Engineer: The target is the nucleotide exchange factor GrpE from Verrucomicrobiae.

Target sequence: MSSRTDTKGKEASNSNGGRSQASAAPAEGGDNVDKIRELLFGEQMVGYERRFKELENRLIAEVEALRQAVEDGLTELRNQTEKQINDVEEASVPRKQLADSLTKLAEKLRG

Starting minibinder: SDAPSEESDRAARILRMIALLTRLRALFSELHELQEELRRLRASGGESSSEEADRLLERAQQITQEIDATESEIRNA

Folding the sequences together gives this model.
Amino acid sequence: MSSRTDTKGKEASNSNGGRSQASAAPAEGGDNVDKIRELLFGEQMVGYERRFKELENRLIAEVEALRQAVEDGLTELRNQTEKQINDVEEASVPRKQLADSLTKLAEKLRG
Amino acid sequence: SDAPSEESDRAARILRMIALLTRLRALFSELHELQEELRRLRASGGESSSEEADRLLERAQQITQEIDATESEIRNA
Repeated sequence: MSSRTDTKGKEASNSNGGRSQASAAPAEGGDNVDKIRELLFGEQMVGYERRFKELENRLIAEVEALRQAVEDGLTELRNQTEKQINDVEEASVPRKQLADSLTKLAEKLRG
Repeated sequence: SDAPSEESDRAARILRMIALLTRLRALFSELHELQEELRRLRASGGESSSEEADRLLERAQQITQEIDATESEIRNA
């Protein structure tokens, strides 16, 4: 036999009154506490994910700033190296000019 | 010769932020696992041991406190 009019008393319990409320009023009982806990966890997780992303973006910005500083330093090193090469080349010209002058002077004195 | 460089200070800050963000990710993952376990307890019968559910909630609250503290370290660094 069908659970004998499981429907009669159950239509009230069917709608959700099947849960025992004898120990605690529904508005004050564990069902409300469980719903509040679930809401807090969900809201906290969304907030933490947003704050997580903000902190990750801050780290990315710091890494990019370091990368730029390293590139700037390498550019400065290259410029200094080019200057040192140019300085050596410019010093070689006066040395040759001095050598030529000394040779001409020596020729005059022999003469 | 030992003048502090801005690049050295930034590198140290980056290393600390990486360590702290790694810790945050681990804490967040543990919190997700606790949420899943709480969900399983509710689905398995609706009336799980209140002791077990309370224990999981207490651990989740501890993890959120550690998350907040670690985040504060990053923001104050």

Analyst: All structures and binding effects discussed here are computed predictions rather than measurements.

Engineer: What do D68S and E71P do in the binder's second helix?

Analyst: They are predicted to be damaging. Both original acids form salt bridges with target R51, and D68 also hydrogen-bonds to target Y48. The replacements only graze those residues, and proline probably strains the helix too.

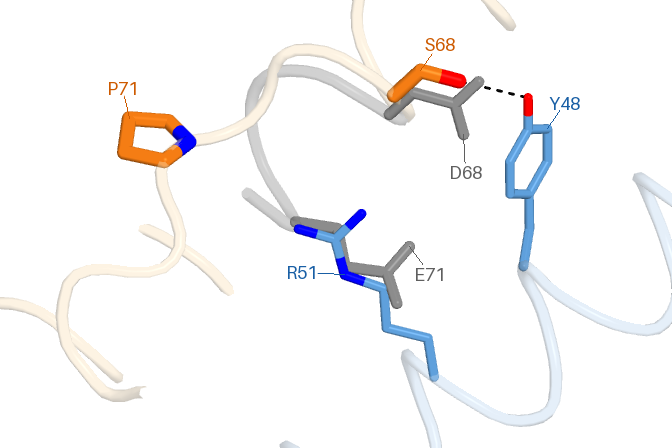
D68S and E71P near target Y48 and R51, with the old binder overlaid on the new pose and old side chains gray, new ones orange and target residues blue. In every panel, a dashed line is a polar contact in that particular model; some don't hold up in repeat predictions, and the text doesn't count them.

Engineer: How about L57A, E71R and I74L in that helix?

Analyst: The prediction is severely damaging, with no reliable pose. The original residues contact target F41, R51 and L55. Placing arginine opposite R51 could turn attraction into repulsion, though this variant cannot isolate that effect.

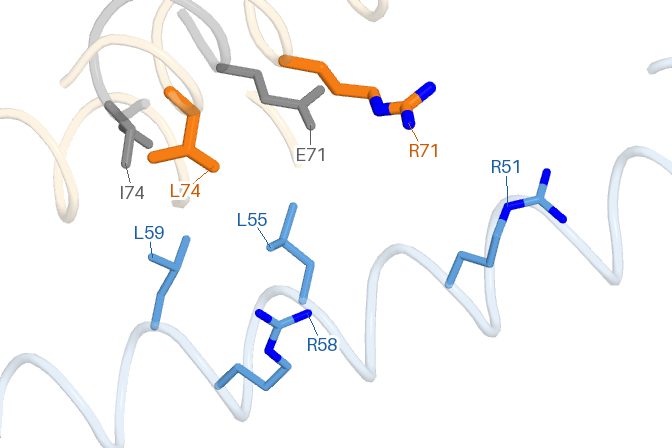
E71R and I74L with target R51, L55, R58 and L59.

Engineer: And R10V and L21I in the first helix, with D68T?

Analyst: That combination is predicted to be damaging, and its placement is uncertain. It removes the charges that pair with target E62 and R51 and reshapes a side chain lying against target L55 and L59. All three replacements are beta-branched, which helices generally disfavor.

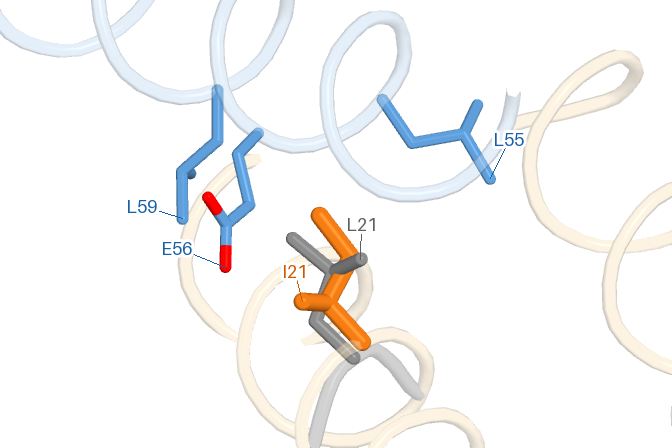
L21I overlaid on the earlier pose, near target L55, E56 and L59.

Engineer: What about E7I, early in the first helix, and E51R?

Analyst: These are predicted to be advantageous, and the variant becomes the running best. Where glutamate only brushes the target, isoleucine packs against its L66, A69 and V70. Binder position 51 makes no lasting contact either way, so the added hydrophobic packing is the likelier cause.

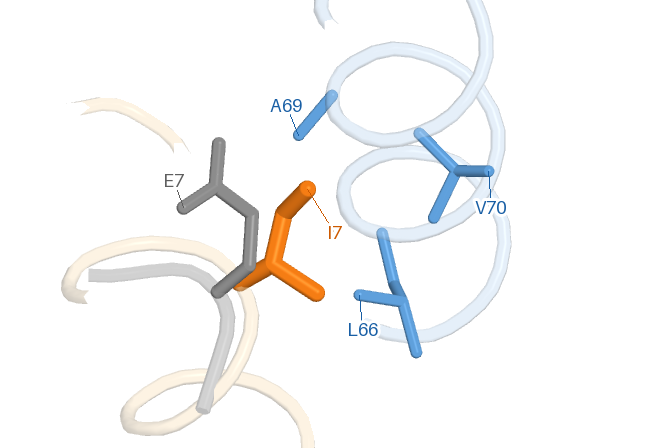
E7I with target L66, A69 and V70.

Engineer: Keeping those, what happens with R13Y and I14F in the first helix?

Analyst: They are predicted to be severely damaging, and no dependable pose emerges. Tyrosine cannot reproduce R13's salt bridge to target E62, and phenylalanine may be too bulky for I14's place against target V63 and L66.

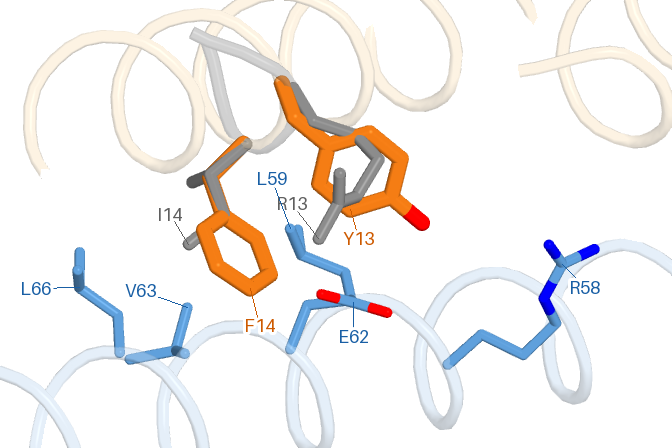
R13Y and I14F overlaid on the earlier pose, near target E62, V63 and L66.

Engineer: What of R10L, Q35F and R42I, spread along that helix?

Analyst: Severely damaging, by prediction, with the binder's position unresolved. In the running best, R10 pairs with target E62, Q35 hydrogen-bonds to the backbone of target L39, and R42 hardly reaches the target. Hydrophobic side chains cannot supply either polar link, which may matter.

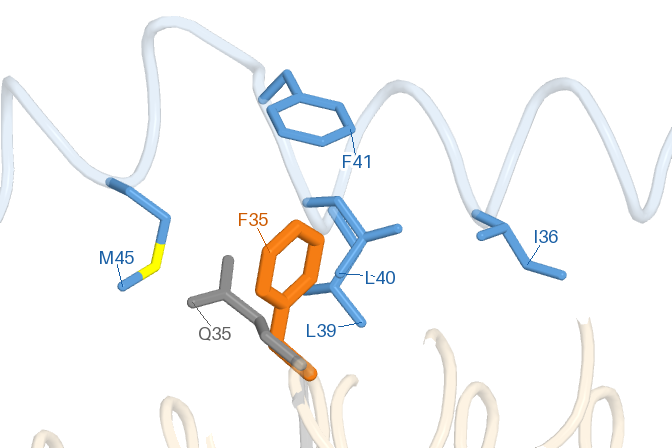
Q35F overlaid on the earlier pose, near target L39, L40 and M45.

Engineer: How do R13F, R25E and L38I fare in the same helix?

Analyst: They are predicted to be damaging. The pose shifts and salt bridges to target E62 and E56 disappear, although F13 lies against target R58 and E62. Position 38 remains marginal, so the lost charge pairing is a plausible explanation.

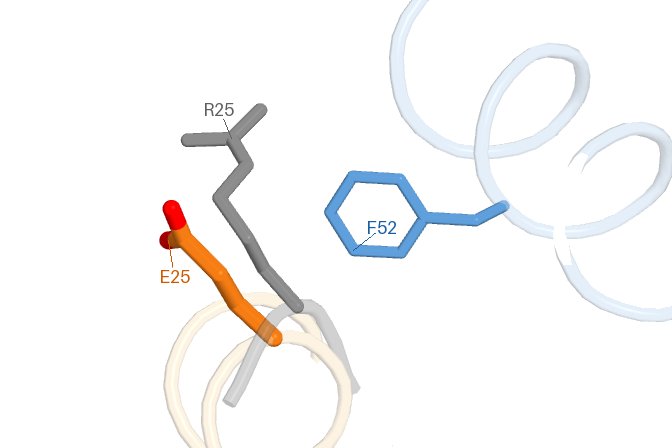
R25E beside target F52, with the old binder overlaid on the new pose.

Engineer: Suppose Q35D and R39L in the first helix accompany I67K in the second.

Analyst: The predicted effect is damaging. D35 pairs with target R37 and K67 hydrogen-bonds to target Q44, but the binder moves. Its positions 64 and 67 stop packing on target Y48, and its D68 loses target R51. The new bonds apparently do not compensate.

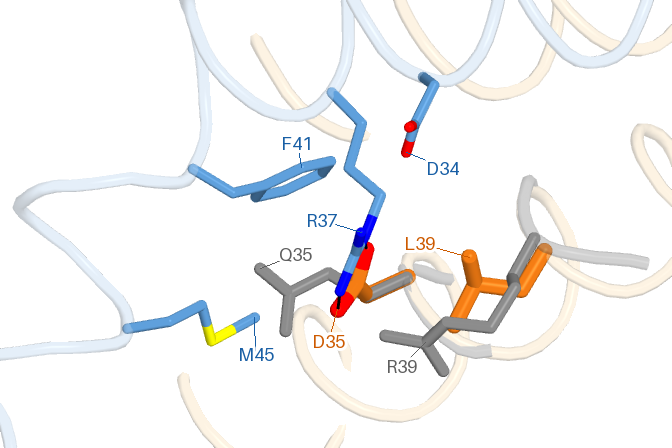
Q35D and R39L near target R37, F41 and M45, with the old binder overlaid on the new pose.

Engineer: What about R10L and L24P in the first helix, with D54E in the second?

Analyst: This variant is also predicted to be damaging. L10 keeps contact with target L66 but loses the bridge to target E62, while E54 preserves a hydrogen bond to target N32. P24 still meets target F52, yet a mid-helix proline probably disturbs the backbone.

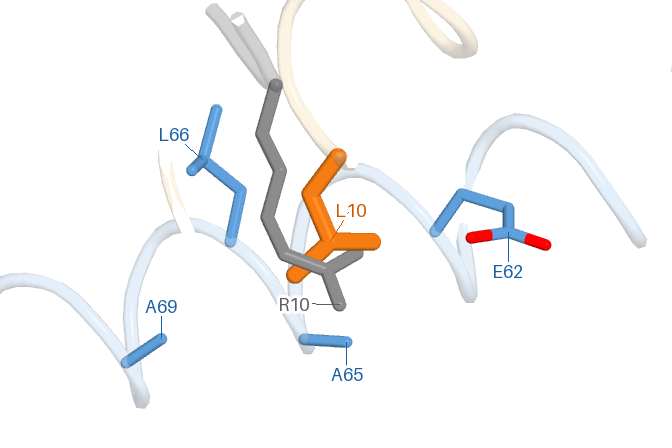
R10L with target E62, A65, L66 and A69.

Engineer: And R42H with L57V, one in each helix?

Analyst: They are predicted to be tolerated, leaving the running best unchanged. Histidine gives up only a faint contact with target F41. Valine loses target K35 but retains target I36, which may be packing enough.

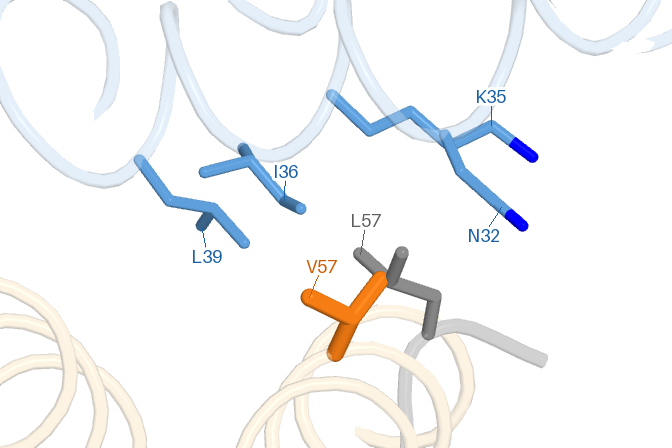
L57V with target K35 and I36.

Engineer: What do F28H and T64M do, midway along the two helices?

Analyst: The pair is predicted to be advantageous and joins the running best. H28 keeps target Y48 while trading target M45 and E49 for F52. Threonine 64 contacts only target Y48, whereas the longer methionine also reaches target F41. Better coverage of these aromatic rings may outweigh the loss of binder D68's bridge to target R51.

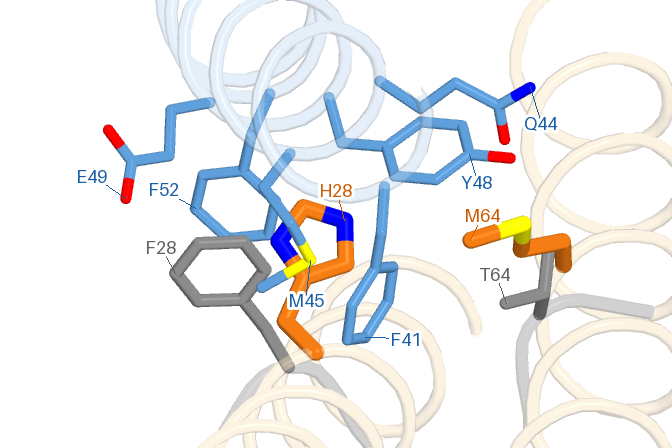
F28H and T64M with target F41, Y48 and F52.

Engineer: From there, how about R13L and L24R in the first helix?

Analyst: Predictions rate them as damaging. L13 loses the bridge to target E62. R24 still packs on target F52 and bonds to the target backbone, but it brings positive charge close to target R51, probably a poor exchange for leucine.

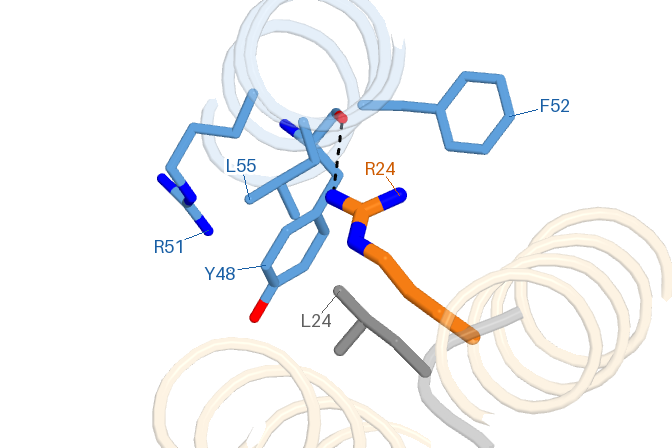
L24R with target Y48, R51 and F52.

Engineer: What about Q35N and R42E, toward that helix's end?

Analyst: Both together are predicted to be tolerated, and neither is carried forward. N35 keeps target F41 and adds a hydrogen bond to target R37. Position 42 switches its salt bridge from target E38 to R37 but approaches the like-charged target D34, so gains and costs may cancel.

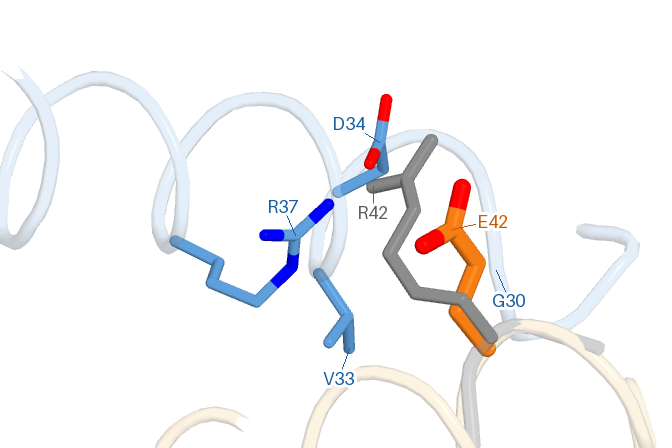
R42E near target D34 and R37, with the old binder overlaid on the new pose.

Engineer: And A11L, I18W and R25M in the first helix?

Analyst: These are predicted to be tolerated, so the running best stands. Position 11 stays peripheral, and tryptophan makes less contact with target L59 than isoleucine does. M25 retains target F52 without the bridge to target E56, suggesting that bridge is dispensable here.

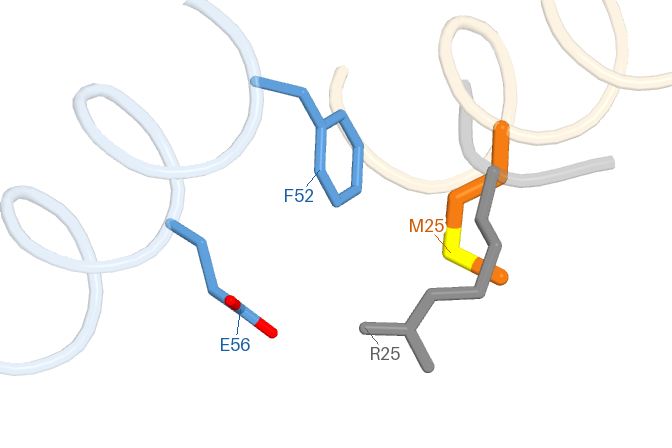
R25M with target F52 and E56.

Engineer: What happens with Q35L and E71V, one per helix?

Analyst: They are predicted to be severely damaging. L35 still packs on target F41 and V71 on target L55, but the E71 bridge to target R51 is gone. Binder L21 and R25 also lose target F52. These losses may contribute, though they do not clearly explain so large a drop.

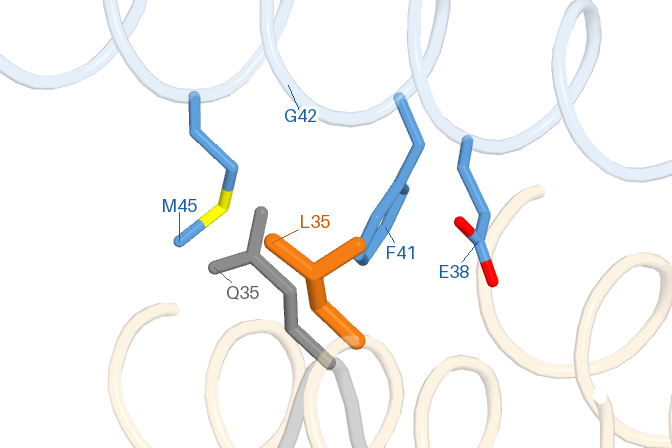
Q35L with target E38, F41 and M45.

Engineer: How about R10M, M17L and I18T in the first helix?

Analyst: The set is predicted to be advantageous and gives a new running best. M10 gives up the bridge to target E62 and spans target L66, A69 and V70. L17 moves from target R58 and L59 toward V63, which T18 just grazes. As the pose shifts, binder I7 reaches target G73 and L74. Extended hydrophobic coverage is a plausible reason, though no substitution is isolated.

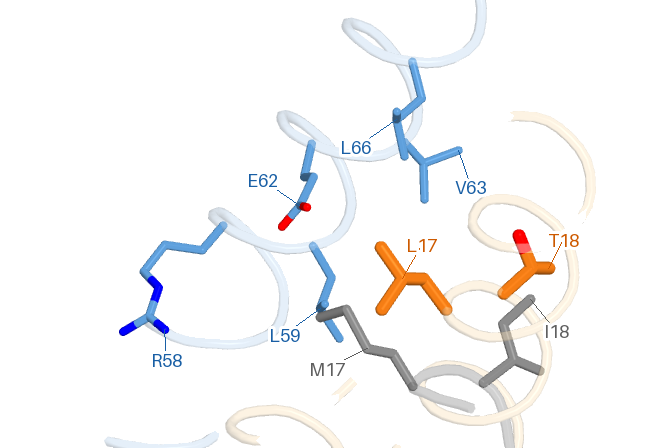
M17L and I18T with target L59, E62 and V63.

Engineer: And M10G with L31V in that helix?

Analyst: The prediction is damaging. Glycine makes no steady target contact and may loosen the helix, while the shorter V31 keeps target M45 but loses F41. Binder I7 slides back to the patch M10 vacates, abandoning target G73 and L74.

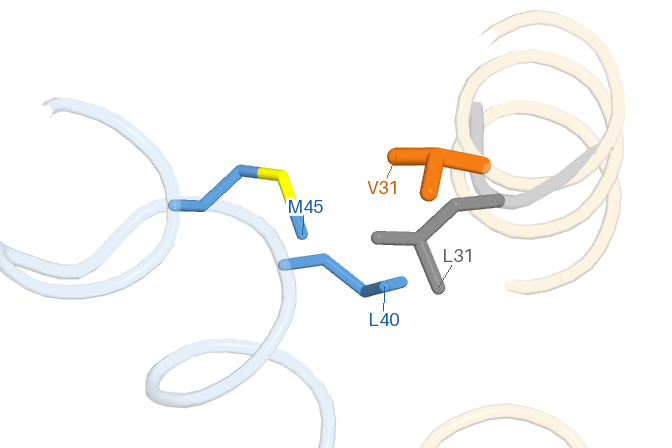
L31V near target L40 and M45, with the old binder overlaid on the new pose.

Engineer: Which design comes out best, and what does this target want?

Analyst: The best carries E7I, R10M, M17L, I18T, F28H, E51R and T64M. It is predicted to be strongly advantageous over the start, with a confidently modelled interface.

Its sequence: SDAPSEISDMAARILRLTALLTRLRALHSELHELQEELRRLRASGGESSSREADRLLERAQQIMQEIDATESEIRNA

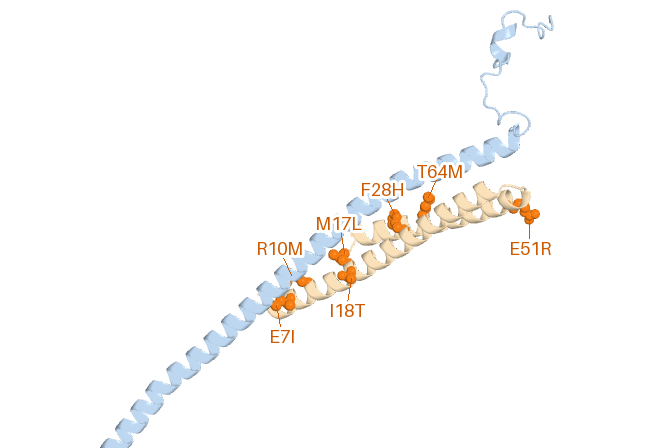
The final complex, with the target pale blue, the binder pale orange and side chains differing from the start as orange spheres.

Analyst: The predictions favor two intact helices covering the target's long hydrophobic face. Aliphatic side chains at binder positions 7, 10, 14, 17, 21 and 24 suit the stretch from target F52 to L74. Binder H28, L31, M64 and I67 cover the region around target F41, M45 and Y48.

They also favor keeping binder R13 opposite target E62, E71 opposite target R51, and an amide at binder position 35. Binder positions 18 and 42 appear more forgiving. Avoid helical prolines, stripping back packing side chains, and positive charge near target R51. Because the substitutions come in groups, each single-position preference remains an inference.